A protein surface that mixes hydrocarbon with charge poses a double problem: a binder must cover the nonpolar groups while leaving the charged ones either solvated or paired. The target here, a DUF374 domain-containing protein from Desulfurella, presented such a surface on its helices, and the binder was a nanobody.

Target sequence: MIPFVFYVFLRFYRLFLRIKIAQEYPIKSINTPIIYAFWHESILFLPFVYLGNNLNILISTHKDGKLASDVIRYFKMGTIGGSVNRNPKKAFLEMIRLIKTQGCDIGITPDGPKGPRRKAKLGVLELAYLSGYPIVPIAFEPSNAWRLNSWDKFVVPKPLSTLTFIYKEPIYVKSKEEITEKVIELENKLNNA

Starting nanobody: EVQVVESGGGLVQPGGSLRLSCAASGFSLGADDMVMGWYRQAPGNQHERVAIIIPGDITSYPDSVKGRFTISRDNAKNTGYLQMNSLKSEDTAVYYCAAWRIFNLGKSYWGQGTQVTVSS

A model of the two together, with the target as the first chain:
Amino acid sequence: MIPFVFYVFLRFYRLFLRIKIAQEYPIKSINTPIIYAFWHESILFLPFVYLGNNLNILISTHKDGKLASDVIRYFKMGTIGGSVNRNPKKAFLEMIRLIKTQGCDIGITPDGPKGPRRKAKLGVLELAYLSGYPIVPIAFEPSNAWRLNSWDKFVVPKPLSTLTFIYKEPIYVKSKEEITEKVIELENKLNNA
Amino acid sequence: EVQVVESGGGLVQPGGSLRLSCAASGFSLGADDMVMGWYRQAPGNQHERVAIIIPGDITSYPDSVKGRFTISRDNAKNTGYLQMNSLKSEDTAVYYCAAWRIFNLGKSYWGQGTQVTVSS
Repeated sequence: MIPFVFYVFLRFYRLFLRIKIAQEYPIKSINTPIIYAFWHESILFLPFVYLGNNLNILISTHKDGKLASDVIRYFKMGTIGGSVNRNPKKAFLEMIRLIKTQGCDIGITPDGPKGPRRKAKLGVLELAYLSGYPIVPIAFEPSNAWRLNSWDKFVVPKPLSTLTFIYKEPIYVKSKEEITEKVIELENKLNNA
Repeated sequence: EVQVVESGGGLVQPGGSLRLSCAASGFSLGADDMVMGWYRQAPGNQHERVAIIIPGDITSYPDSVKGRFTISRDNAKNTGYLQMNSLKSEDTAVYYCAAWRIFNLGKSYWGQGTQVTVSS
């Protein structure tokens, strides 16, 4: 009941926002599953901008993870780790299974669940390396927003504001040795630099 | 103490087959977070990944060897394998086995390599 009410609230709130989607790279030209990466601060309205049809989002959960998972399911998306809290290896292996054997896209917040804000953890790059599939960073530019007093400075867009989501060029990881360089590239793209 | 050792390399004619072995000691290839892969390096080139096997027996191959190479493991023998069929001269390289745990990017166990030469 509460997840459905929150879902309806998001749908209603969306009507007062201008959401723009920009693509710096034609995502349709990628004929493989995609690992979408985005900062934890940007997730409130992210489900409205997914361009595919088969996404599973990593939700690393404290006690509120079931709420987030249930809300995501109303957007007809899957979740990973909602019932397997505090076991990142198990969540990681499930992401590999989904992307390699079922052909679904994966969504992940590289700075979550506990930050630091805008510092990417290396797991997303290891996922790209092991799967062989690209990371597509989604940058986020709110025109006017409240920011919560939280580790991620979570963005709540003000009514009648513009949210711009920018699909960046894909990042491929072909060797373990390039992970340090690629994590910097990922952070730059997510920060729209 | 913790190591992987490759064997099974040699000289083979084009179109032939070889099976490489990767014997692990000091750790379990069957661990639920253990990744194993095969790599090759020809003179003047960088390492190329030719096969990887992930927990749940999920495998991946580059296009250059797909359909010709098969990675597997036998957890009872703690040994990984690379079956190489329809070998070509461009497959000539030193082949390496590597293993690591997920999330442990700096701690990989590499073997010394075994030479595979495909020549008529």

Residues are numbered sequentially along each chain, not by an antibody convention. All structures and outcomes were computed, and none was confirmed by experiment.

In the starting model, the nanobody's CDR2 lay against target Leu93, Ile96, Arg97 and Lys100. CDR3 reached from target Lys89 and Phe92 across Glu126 to Lys176, while framework residues Tyr39 and Arg49 hydrogen-bonded to target Tyr129.

## Asp32Trp

With Asp32Trp in CDR1, the complex was predicted to be far less stable than with the starting design. The aspartate had only grazed target Leu93, and the mutant could not be placed reliably. So slight a contact did not explain the loss, although added bulk or lost charge may have mattered.

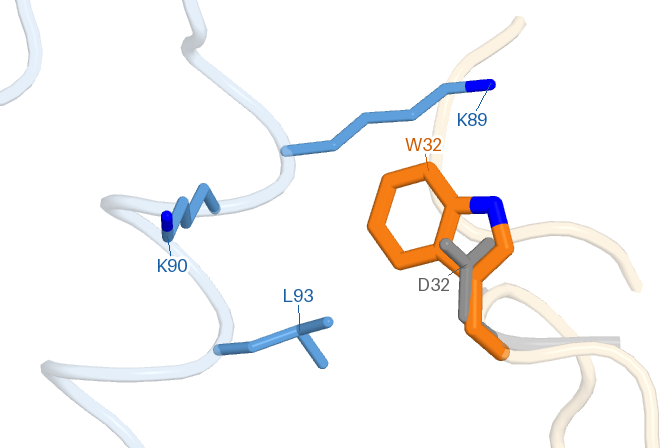
Asp32Trp, overlaid on the earlier pose near target Lys89, Lys90 and Leu93, with the old side chain gray, the new one orange and target residues blue. Here and below, any dashes link polar atoms that lie close in one sampled model; only those that persist from model to model count as bonds in the text.

## Ile58Tyr

Predicted engagement of the target waned with Ile58Tyr in CDR2. Isoleucine had rested against target Ile96, Arg97 and Lys100. Tyrosine exchanged the Arg97 contact for Thr101, and binder Ser60 lost its hydrogen bond to Lys100, suggesting that the ring disturbed the local fit.

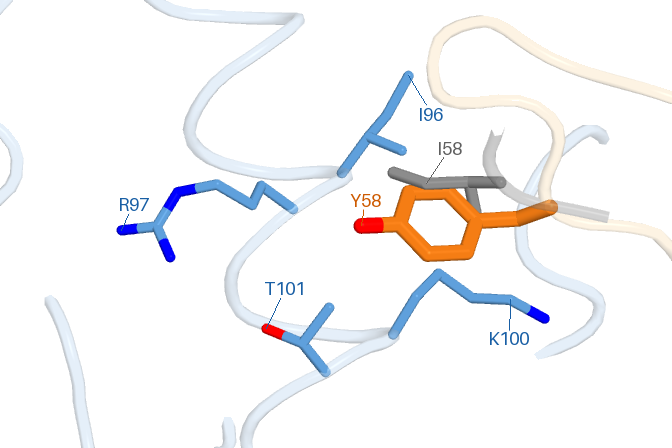
Ile58Tyr with target Ile96, Arg97, Lys100 and Thr101.

## Thr59Ile

The Thr59Ile mutant was expected to bind far more loosely. This CDR2 threonine had made only glancing contact with target Lys100, yet its replacement left no dependable binding geometry. The hydroxyl may have supported the loop, but the contacts offered no explanation.

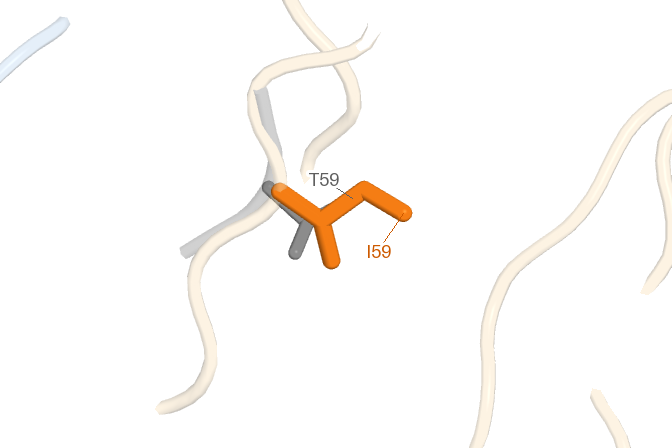
Thr59Ile, with no target residue near enough to be drawn.

## Asp32Tyr

The computed binding outlook for Asp32Tyr was strongly negative. Like tryptophan, tyrosine replaced a small acid at the edge of target Leu93 with a neutral aromatic group, and again no trustworthy complex emerged. Neither mutant separated the effect of size from that of charge.

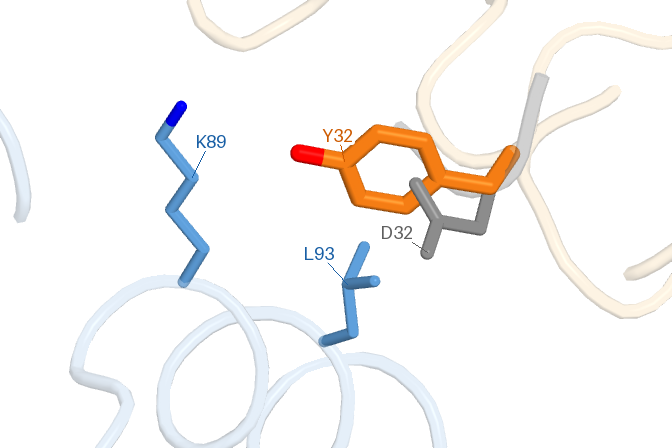
Asp32Tyr with target Lys89 and Leu93.

## Leu105His

Relative to the running best, still the starting design, Leu105His weakened the modelled association. This CDR3 leucine had contacted target Leu122, Glu126, Lys176 and Ile179, with a backbone hydrogen bond to Lys176. Histidine merely brushed Leu122.

The losses spread along the loop: binder Ile102 left target Lys89, and binder Phe103 lost its contact with target Pro88 and its backbone hydrogen bond to Glu126. A polar ring apparently anchored CDR3 less well on this largely nonpolar patch.

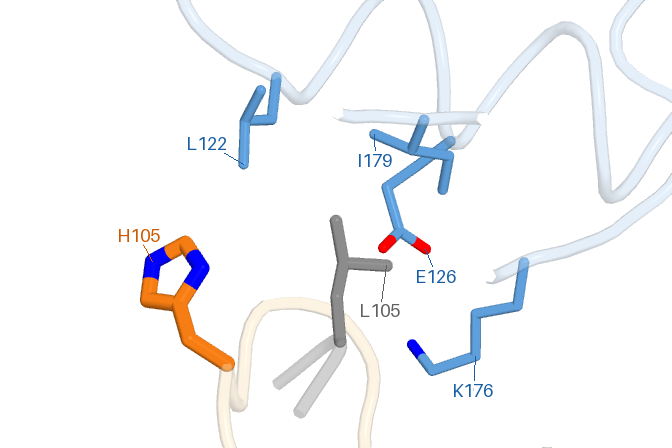
Leu105His with target Leu122, Glu126, Lys176 and Ile179.

## Leu105Arg

Between Leu105Arg and the running best, the predicted advantage lay heavily with the running best. Leucine's packing gave way to a complex too uncertain to interpret. A positive charge was probably ill suited to a position beside target Leu122, Ile179 and the like-charged Lys176.

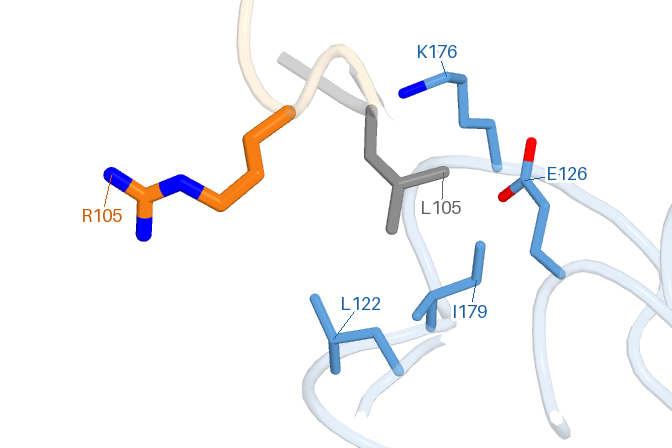
Leu105Arg with target Leu122, Glu126, Lys176 and Ile179.

## Ile102Leu

Once the binder acquired Ile102Leu, the computed complex was less stable. Isoleucine in CDR3 had spanned target Lys89, Phe92 and Leu93, whereas its isomer retained only Phe92. Binder Phe103 and Leu105 also lost contacts. Gains elsewhere, including a salt bridge from binder Asp32 to target Lys89, did not compensate, suggesting that shape mattered here as well as hydrophobicity.

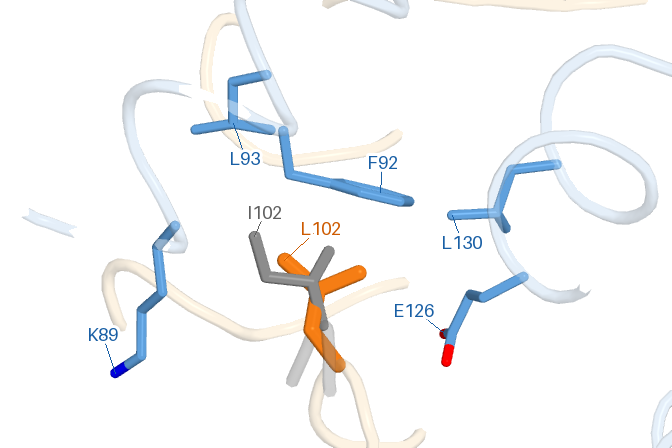
Ile102Leu with target Lys89, Phe92, Leu93, Glu126 and Leu130.

## Ser60Asp

Modelled engagement of the target intensified with Ser60Asp. The CDR2 serine had hydrogen-bonded to target Lys100; aspartate packed against that lysine and formed a salt bridge. The gain plausibly came from adding charge complementarity to an existing polar contact, with little extra bulk. This mutant became the running best.

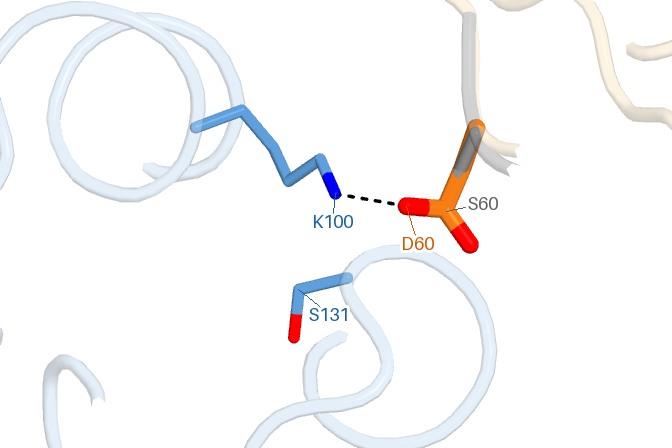
Ser60Asp with target Lys100 and Ser131.

## Leu105Phe

The Leu105Phe mutant was predicted to bind about as well as the running best. In that design, leucine touched target Glu126, Lys176 and Ile179. Phenylalanine lay against Leu122, Glu126 and Ile179, and its backbone hydrogen-bonded to Lys176. The position thus seemed to tolerate a nonpolar ring better than histidine or arginine, but the mutation was not retained at this step.

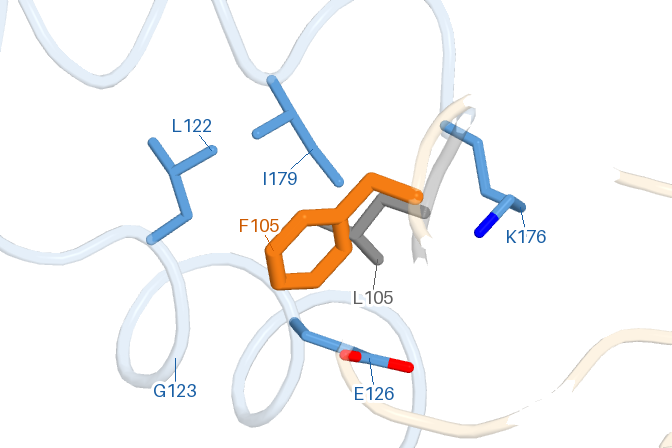
Leu105Phe with target Leu122, Gly123, Glu126, Lys176 and Ile179.

## Ile58Glu

For Ile58Glu, the predicted binding outlook was sharply negative, and no reliable arrangement was found. Target Arg97 and Lys100 might have seemed inviting partners for an acid. Isoleucine, however, had probably used their hydrocarbon stems, together with Ile96, as a nonpolar surface on which a carboxylate would be costly to bury.

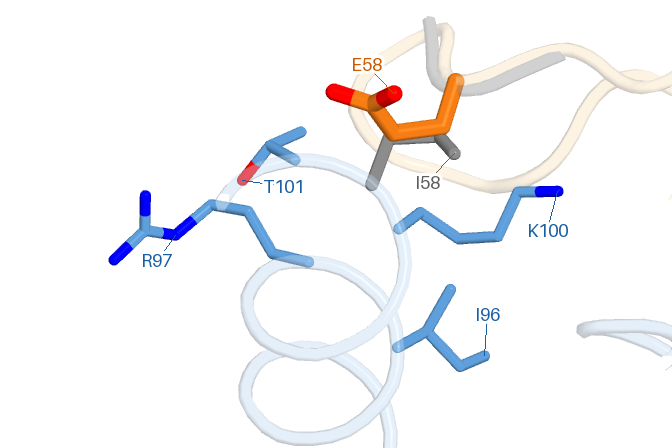
Ile58Glu with target Ile96, Arg97, Lys100 and Thr101.

## Asp32Trp/Asp33Glu/Trp100Thr

Compared with the running best, Asp32Trp/Asp33Glu/Trp100Thr greatly weakened the predicted association, leaving the nanobody's placement uncertain. Binder Asp33 had formed a salt bridge with target Lys89. Binder Trp100 had hydrogen-bonded to target Glu126 and covered Tyr129, Leu130 and Lys176, a span that threonine could hardly match. Since Asp32Trp had already been very damaging alone, the cost of the other two mutations remained unknown.

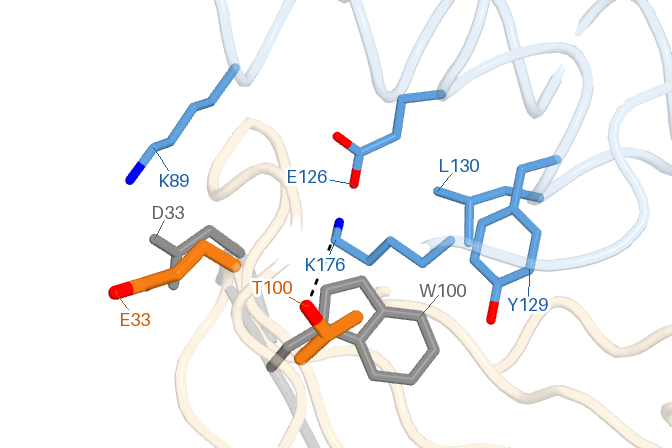
Trp100Thr and Asp33Glu with target Lys89, Glu126, Tyr129, Leu130 and Lys176.

## Phe103Leu

Set against the running best, Phe103Leu held the advantage in predicted binding. Leucine preserved this CDR3 position's contacts with target Pro88, Lys89 and Phe92, and its backbone hydrogen bond to Glu126. Elsewhere, binder Ile52 reached target Leu130, and binder Ile58 reached target Thr101. The smaller side chain may have let the nanobody settle more closely. It was carried forward with Ser60Asp.

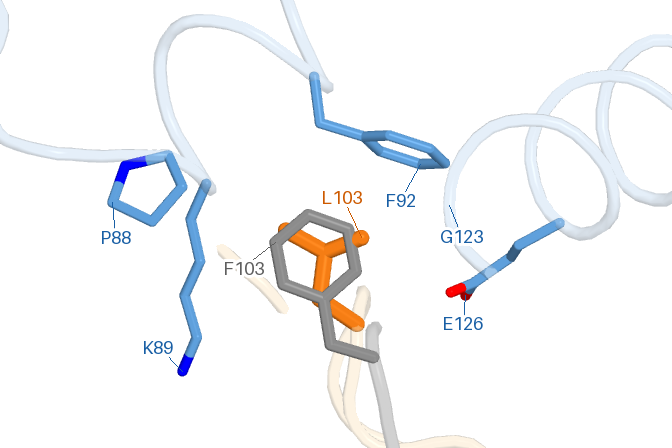
Phe103Leu with target Pro88, Lys89, Phe92, Gly123 and Glu126.

## Ile58Leu/Ile102Tyr/Leu105Phe

With Ile58Leu/Ile102Tyr/Leu105Phe, the complex was expected to be less stable. Binder Leu58 kept target Ile96 and Arg97 but lost Thr101 and Lys100, although that lysine gained a hydrogen bond to the backbone of binder Thr59. Binder Tyr102 gave up target Leu93 and hydrogen-bonded to the Lys89 backbone. Binder Phe105 gained target Leu122 but lost Lys176 and Ile179. Reduced packing may have outweighed the new bonds, though no single mutation could be blamed.

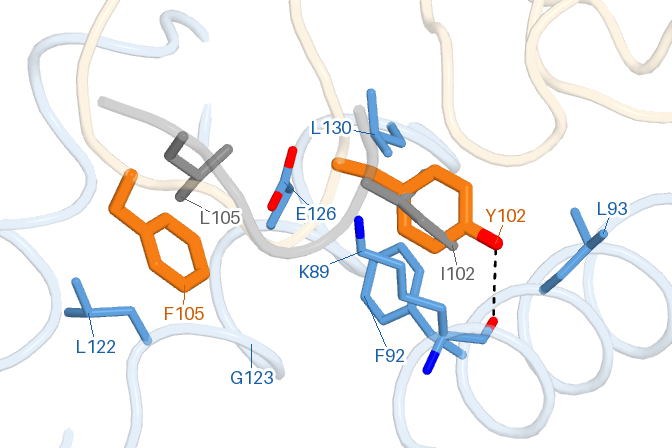
Ile102Tyr and Leu105Phe with target Lys89, Phe92, Leu93, Leu122, Gly123, Glu126 and Leu130.

## Ser28Thr/Ile58Tyr/Leu103Phe

Computed engagement fell steeply with Ser28Thr/Ile58Tyr/Leu103Phe. Binder position 28 made no persistent target contact before or after, and positions 58 and 103 kept their partners. Only the contact between binder Ile52 and target Leu130 disappeared, too little to explain so large a decline. The direction did agree with the earlier preferences for Ile58 and Leu103.

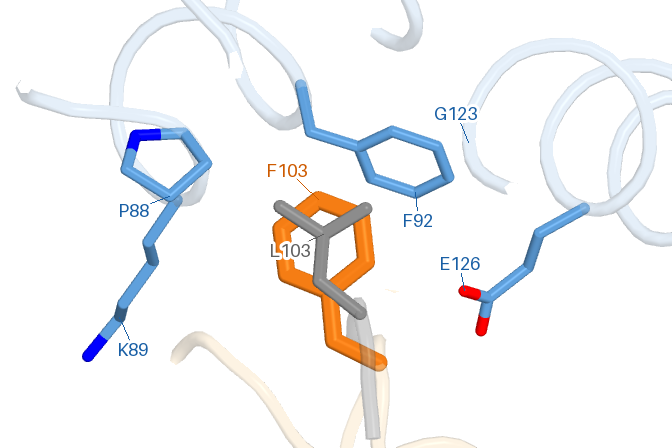
Leu103Phe with target Pro88, Lys89, Phe92, Gly123 and Glu126.

## Ile102Tyr/Leu105Phe/Ser108Asp

The Ile102Tyr/Leu105Phe/Ser108Asp mutant was predicted to bind more tightly and became the running best. Binder Asp108 replaced serine's hydrogen bond to target Lys176 with packing and a salt bridge. Binder Tyr102 lost target Leu93 but stayed against Lys89 and Phe92, adding backbone-mediated hydrogen bonds with Lys89. Binder Phe105 again traded target Lys176 and Ile179 for Leu122, and binder Ile58 left target Thr101.

The same two aromatic mutations had fared worse alongside Ile58Leu. The new salt bridge was therefore an attractive explanation, but its effect could not be separated from that of keeping Ile58.

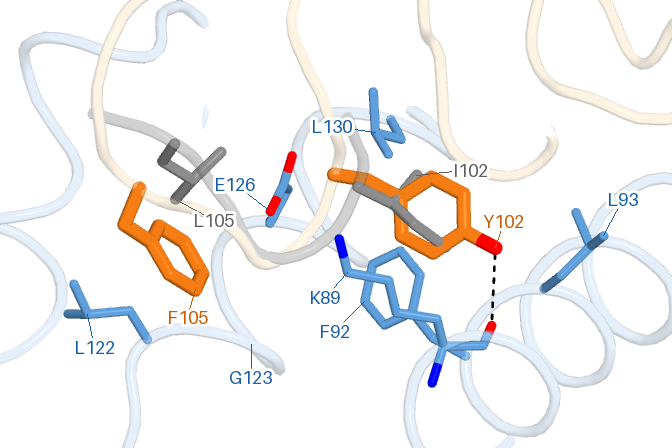
Ile102Tyr and Leu105Phe with target Lys89, Phe92, Leu93, Leu122, Gly123, Glu126 and Leu130.

## What the site favored

The best design overall carried Ser60Asp/Ile102Tyr/Phe103Leu/Leu105Phe/Ser108Asp. Its interface was confidently modelled, and its predicted binding was far better than at the start, although binder Arg101 lay near the like-charged target Lys89.

Final nanobody: EVQVVESGGGLVQPGGSLRLSCAASGFSLGADDMVMGWYRQAPGNQHERVAIIIPGDITDYPDSVKGRFTISRDNAKNTGYLQMNSLKSEDTAVYYCAAWRYLNFGKDYWGQGTQVTVSS

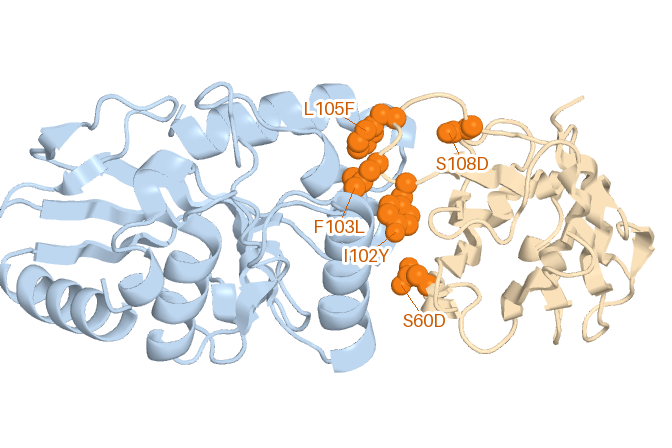
The final complex, with the target pale blue, the binder pale orange and side chains that differ from the start shown as orange spheres.

The predictions favored a hydrophobic binding face bordered by short acids, with binder Asp33, Asp60 and Asp108 meeting target Lys89, Lys100 and Lys176, respectively. Only Asp60 was shown to help on its own. On the binder's packing surface, they favored isoleucine at 58, leucine at 103, and leucine or phenylalanine at 105. Position 102 did better with isoleucine than leucine and accepted tyrosine in the final combination. Binder Trp100, Tyr39 and Arg49 remained the partners of target Tyr129.

The predictions disfavored aromatic residues at binder position 32, tyrosine or glutamate at 58, isoleucine at 59, and histidine or arginine at 105. A nearby positive charge was not sufficient reason to introduce an acid: those that were retained replaced serines already hydrogen-bonded to a target lysine.